The target is a bacterial protein containing the N-terminal domain of the transcription regulator TrmB. The site combines helices bearing leucines and charged side chains with neighbouring loops rich in lysine and arginine.

Target sequence: MTNNCGLFQRKKPITTDYDRLPFEEKEILLYLLDNEKISRKEVLGLLGVKETKAKELFNSLIKKGLIERKGKGRSTYYVLKNGDSNE

The binder is a 120-residue nanobody that starts as: EVQLVESGGGLVQAGGSLRLSCAASGFTSYILFDTWYRQAPGKEREWVAAISDDGITRYADSVKGRFTISRDNSKNTVYLQMNSLKPEDTAVYYCNVWSLDSYGRLKQYWGQGTQVTVSS

All structures and effects here come from computational prediction, and none is measured. Numbering runs sequentially along each chain, with no antibody scheme, and residues belong to the binder unless marked as the target's. Each trial is built on and compared with the template, the best design so far.

Problem: Can I make T35L and L106N without losing binding?

Solution: Yes, binding is predicted to improve, and both substitutions enter the template. In CDR1, Thr35 only grazes target Leu33, whereas the more hydrophobic Leu35 packs against it. In CDR3, Asn106 replaces a loosely engaged leucine. It rests on target Leu66, hydrogen-bonds to the backbone of target Gly83 and pairs backbone to backbone with target Lys64. The binder also shifts, and the gain cannot be assigned to either substitution alone.

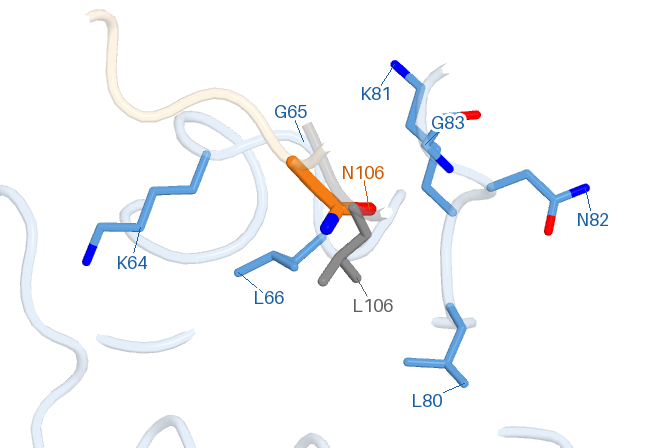
L106N is shown with the old side chain gray, the new one orange, and target residues including Lys64, Leu66 and Gly83 blue. Only one of the repeated predictions is pictured each time, with dashes for its possible hydrogen bonds; a bond that most other predictions lack is treated as absent in the text.

Problem: After Q108R, does binding to the target go down?

Solution: No, predicted binding stays level, and the template keeps Gln108. This CDR3 residue skims the target's C-terminal stretch, where Arg108 makes a main-chain hydrogen bond with target Asp84. As the pose moves, Asn106 trades its bond with target Lys64 for one with target Gly65. The rearrangement brings no evident benefit.

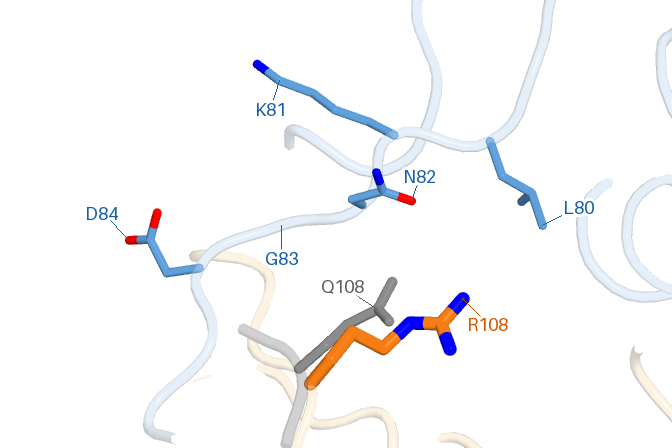
Q108R is shown beside target residues Leu80 to Asp84.

Problem: Does the D54Y variant bind more tightly than the template?

Solution: No, modelled binding is weaker. Asp54 in CDR2 forms a salt bridge with target Lys26. Tyrosine instead lies against target Phe23 and Lys26 and hydrogen-bonds to target Glu27. The charge pair seems to be worth more than these added contacts, so Asp54 stays.

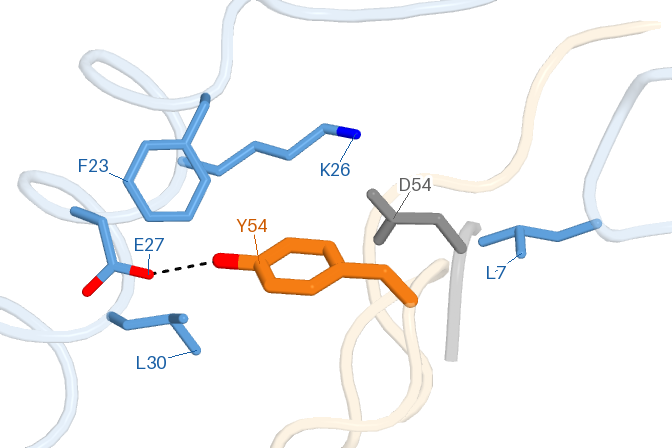
D54Y is shown with target Phe23, Lys26 and Glu27.

Problem: Do D53E and G104L together affect how the binder binds?

Solution: They seem to: predicted binding weakens, and neither is kept. Glu53 in CDR2 retains the aspartate's salt bridges with target Arg20 and Lys26, while Leu104 in CDR3 leans on target Lys64, which glycine hardly reaches. These contacts do not explain the loss.

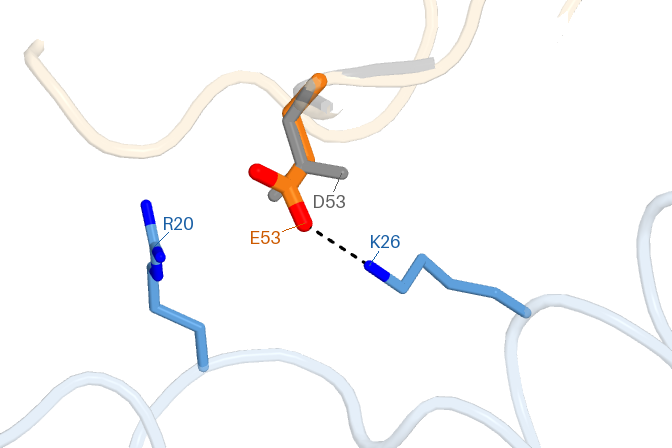
D53E is shown near target Arg20 and Lys26, with the old binder laid onto the new pose.

Problem: Would W98L with N106R strengthen the binder's grip?

Solution: No, the pair is expected to weaken it and is dropped. Trp98 in CDR3 covers target Leu66 and Leu80, but the smaller leucine finds no lasting contact. Arg106 still meets target Leu66, yet exchanges the bonds to target Lys64 and Gly83 for one to the backbone of target Lys81. Lost hydrophobic cover, altered hydrogen bonding or both could be responsible.

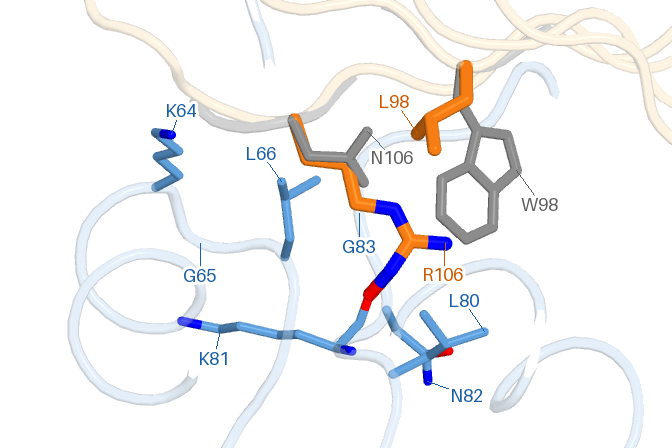
W98L and N106R are shown with target Lys64, Leu66, Leu80 and Lys81.

Problem: Can I introduce F33V without giving up binding?

Solution: No, computed binding drops, so Phe33 stays. This CDR1 ring sits on the target's helical Leu29 and Leu30, while valine only brushes the latter. Trp98 also loses touch with target Leu66. Valine is hydrophobic but probably too short for this patch.

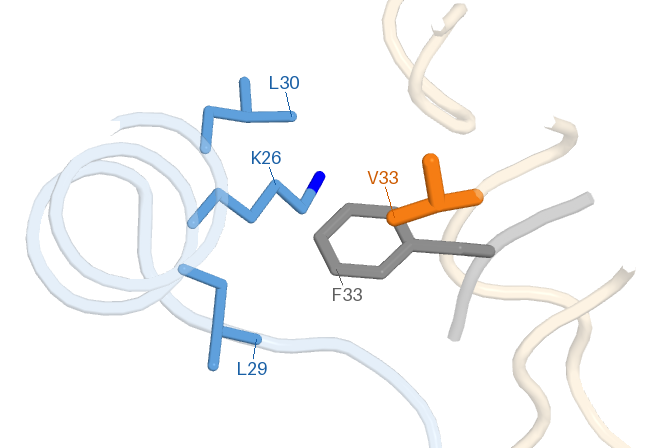
F33V is shown with target Lys26, Leu29 and Leu30.

Problem: After L32P and R105Y, does binding fall?

Solution: No, it is predicted to stay level, and the template stands. Pro32 in CDR1 keeps leucine's contact with target Leu21 but gives up target Lys26, which Phe33 picks up in the shifted pose. At CDR3 position 105, both arginine and tyrosine make only glancing contact.

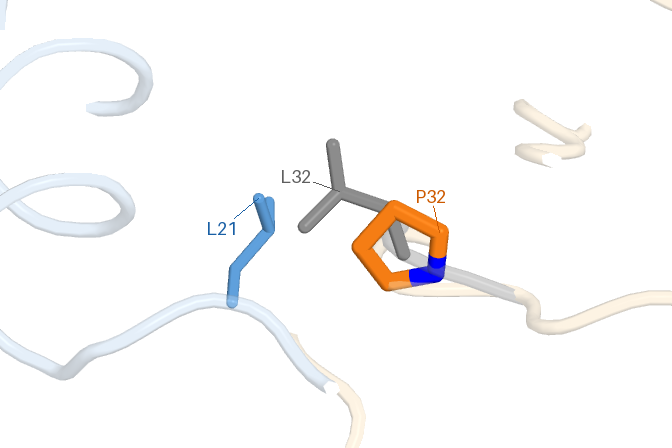
L32P is shown near target Leu21, with the old binder overlaid on the new pose.

Problem: Does a variant with F33R and D53T bind more tightly than the template?

Solution: No, predicted binding is far weaker, and both are discarded. The pair removes the ring on target Leu29 and Leu30 along with the charge that pairs with target Arg20 and Lys26. The variant cannot be placed reliably, so its new contacts are unknown.

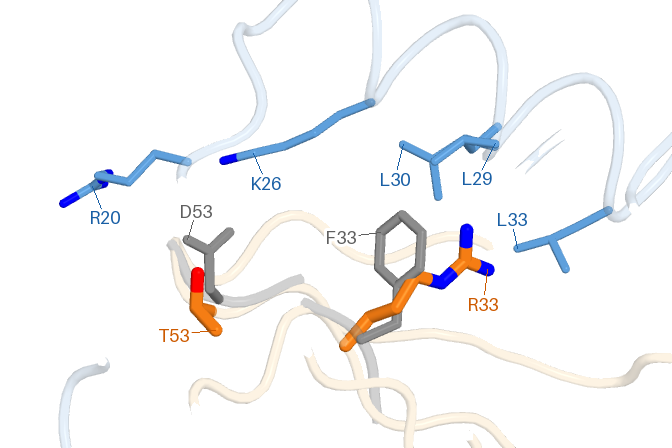
F33R and D53T are laid onto the earlier pose near target Arg20, Lys26, Leu29 and Leu30.

Problem: Does F33R on its own affect binding?

Solution: It seems to: modelled binding weakens greatly, again with no dependable pose. Arginine here is thus damaging even with Asp53 intact, plausibly because a charge is costly to bury against target Leu29 and Leu30. The template keeps Phe33.

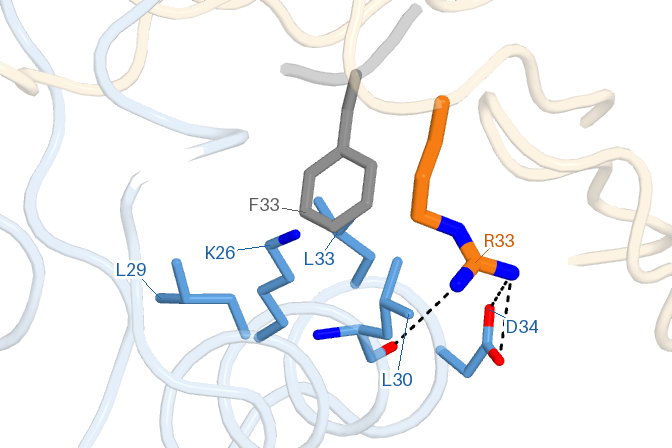
F33R is shown with target Leu29, Leu30 and Leu33.

Problem: Would Y30R with D54F tighten the binder's hold?

Solution: No, the predicted hold is much weaker, and neither is adopted. Tyr30 in CDR1 lies against target Asp19 and Arg20, and Asp54 pairs with target Lys26. No trustworthy pose emerges for the variant. Adding a positive charge and removing a negative one may suit this basic area poorly.

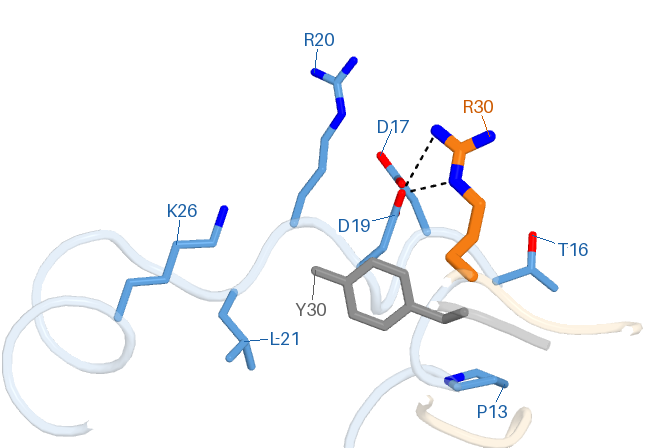
Y30R is shown with target Asp19, Arg20, Leu21 and Lys26.

Problem: Can I make F33W and V97Y without sacrificing binding?

Solution: No, binding is expected to drop, so both are left out. Trp33 contacts target Lys26 and Leu30, hydrogen-bonding to the lysine's backbone, but leaves target Leu29. Tyr97 in CDR3 just reaches target Phe8, where valine has no stable contact. The binder shifts, and framework Trp47 loses target Leu33 and Asp34. Extra bulk at either position may displace it.

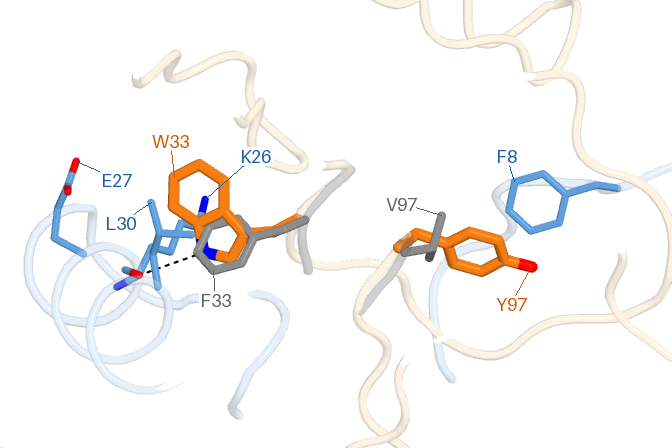
F33W and V97Y are shown with target Phe8, Lys26 and Leu30, the old binder laid onto the new pose.

Problem: After Y109M, does binding go down?

Solution: No, computed binding stays level. Neither side chain at this CDR3 position engages the target consistently, which probably explains the tolerance. Tyr109 remains.

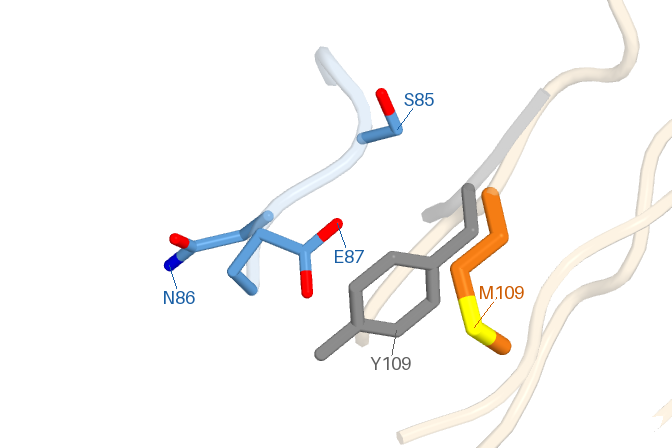
Y109M is shown with target Ser85, Asn86 and Glu87.

Problem: Does the variant carrying L32A and G104D bind more tightly than the template?

Solution: Yes, it is predicted to bind more tightly and becomes the template. Ala32 keeps contact with target Leu21 and releases target Lys26, while Asp104 settles against target Lys64, which glycine only skims. In the adjusted pose, Phe33 gains target Lys26 and Leu100 in CDR3 gains target Leu21. The smaller alanine may make room, and aspartate may suit the basic surroundings, but neither is tested alone.

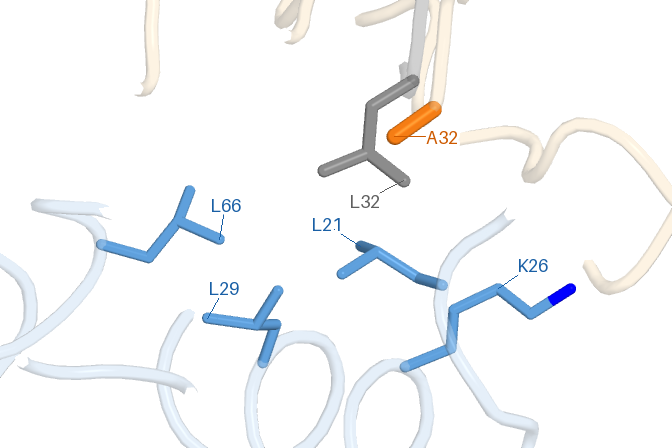
L32A is shown with target Leu21, Lys26, Leu29 and Leu66.

Problem: Do F33N and L35M change how the binder binds?

Solution: They seem to: predicted binding weakens sharply, and the pair is rejected. In the template, Phe33 covers target Lys26, Leu29 and Leu30, and Leu35 meets target Leu33. The variant has no reliable placement. Small, polar asparagine is a likely mismatch for these leucines, though Met35 may contribute.

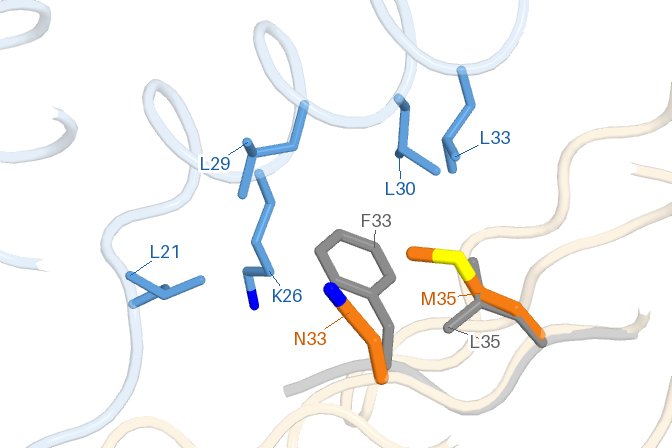
F33N and L35M are laid onto the earlier pose near target Leu29, Leu30 and Leu33.

Problem: Would S52T strengthen the grip on the target?

Solution: Yes, it strengthens modelled binding and joins the template. Ser52 in CDR2 scarcely meets target Lys26, whereas threonine, with its extra methyl group, packs against target Lys26 and Leu30. The pose adjusts: Phe33 gains target Leu21 and Leu33, Leu100 moves to target Arg20, and Asp104 leaves target Lys64. The methyl plausibly fills a small gap beside the helix.

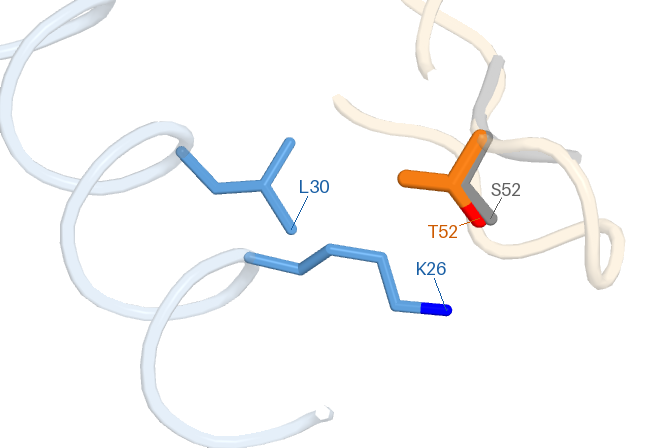
S52T is shown with target Lys26 and Leu30, the old binder overlaid on the new pose.

Problem: Can I use Y30V and R58G without losing binding?

Solution: No, predicted binding drops steeply, and neither is kept. Tyr30 rests on target Arg20 and Leu21, while valine merely grazes target Ile14. Arg58 in CDR2 forms a salt bridge with target Glu27 and lies along target Leu30, and glycine has no side chain for either job. Thr52 also loses target Leu30. Either substitution could account for much of the damage.

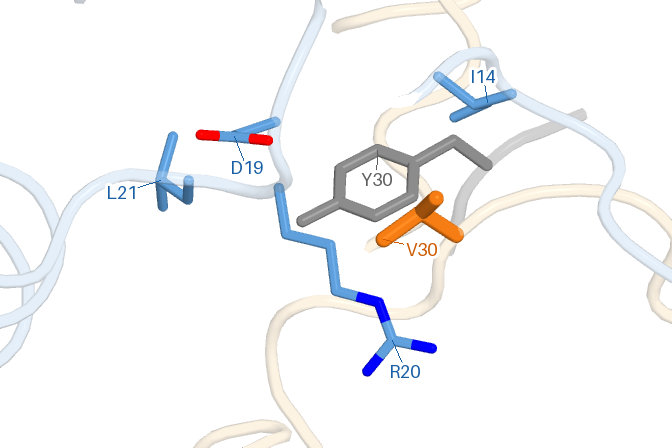
Y30V is shown with target Ile14, Asp19, Arg20 and Leu21.

Problem: After R105D, does binding decline?

Solution: Yes, computed binding falls a long way, so Arg105 stays. In this template it hydrogen-bonds to the backbone of target Lys63, whereas aspartate holds no contact. The pose shifts, costing Tyr30 and Phe33 their packing on target Leu21. Tyrosine is tolerated here alongside L32P in an earlier template, so the trouble may be the negative charge, or a bond that matters only in the present pose.

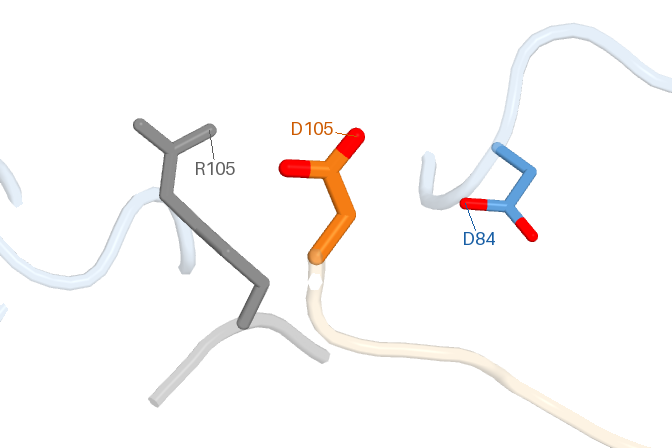
R105D is shown near target Asp84, with the old binder laid onto the new pose.

Problem: Does the variant with L100I and D104Q bind more tightly than the template?

Solution: No, predicted binding is essentially unchanged, and the template stands. Position 100 moves from target Arg20 to target Leu21. Gln104 gives up the aspartate's salt bridge with target Arg20 and leans on target Lys64. Asp53 gains a bridge to that arginine, which may compensate.

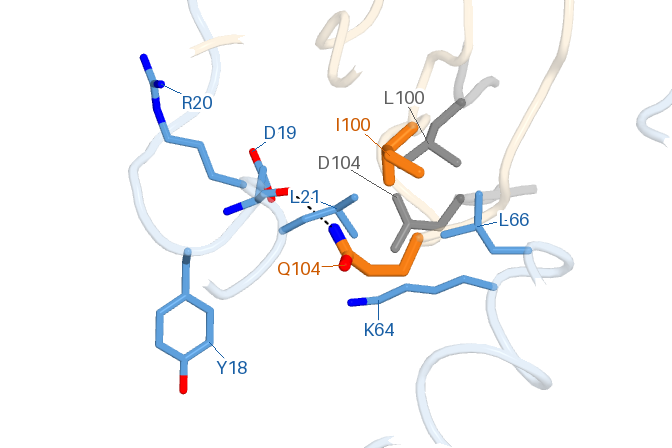
L100I and D104Q are shown with target Arg20, Leu21 and Lys64.

Problem: Does G26L affect binding to the target?

Solution: It doesn't appear to in the prediction. Neither glycine nor leucine at this CDR1 position makes lasting contact, and Gly26 is retained.

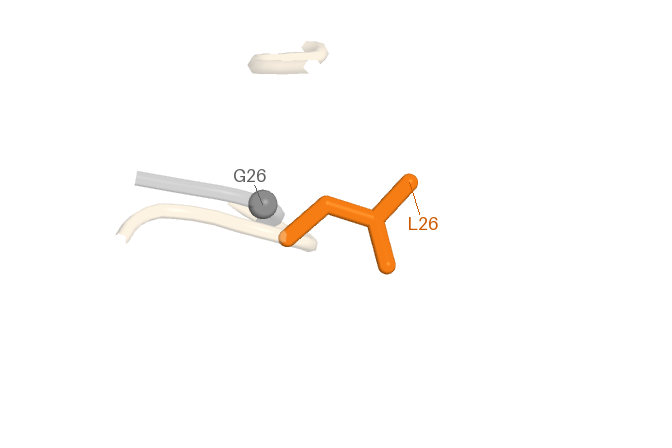
G26L is shown with the old binder laid onto the new pose and no target residue close enough to draw.

The best design carries L32A, T35L, S52T, G104D and L106N. It has a confidently modelled interface and is predicted to bind far better than the starting nanobody.

Final sequence: EVQLVESGGGLVQAGGSLRLSCAASGFTSYIAFDLWYRQAPGKEREWVAAITDDGITRYADSVKGRFTISRDNSKNTVYLQMNSLKPEDTAVYYCNVWSLDSYDRNKQYWGQGTQVTVSS

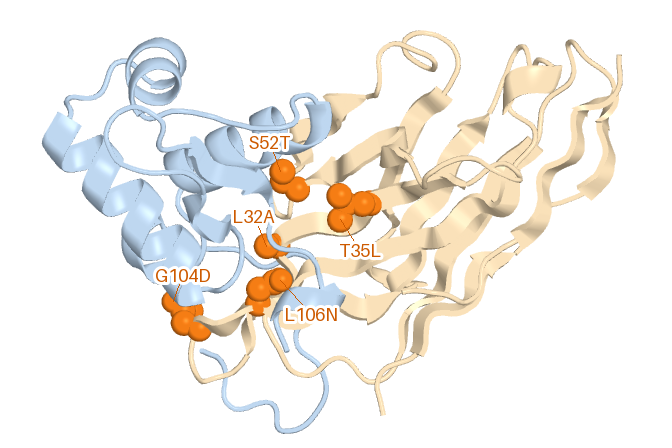
The whole final complex is shown with the target pale blue, the binder pale orange and the side chains that differ from the start as orange spheres.

The predictions favor a hydrophobic centre over target Leu29, Leu30 and Leu33. Phenylalanine at binder position 33 outperforms valine and arginine, and variants containing tryptophan or asparagine there also fare worse. Around it, the favored design has leucine at 35, tryptophans at 47 and 98, threonine at 52 and a small alanine at 32.

At the rim, they favor complementary charges: Asp53 and Asp54 for target Lys26, Arg58 for target Glu27, and the seemingly more replaceable Asp104 for target Arg20. Tyr30 supplies a ring against target Arg20 and Leu21, while Arg105 and Asn106 hydrogen-bond to the target backbone at Lys63 and Lys64.

The predictions argue against shrinking or charging position 33, swapping Asp54 for an aromatic, or placing aspartate at 105. Paired substitutions also caution against trimming Tyr30, Arg58 or Trp98. Changes at positions without lasting contact, such as 26 and 109, offer no predicted gain.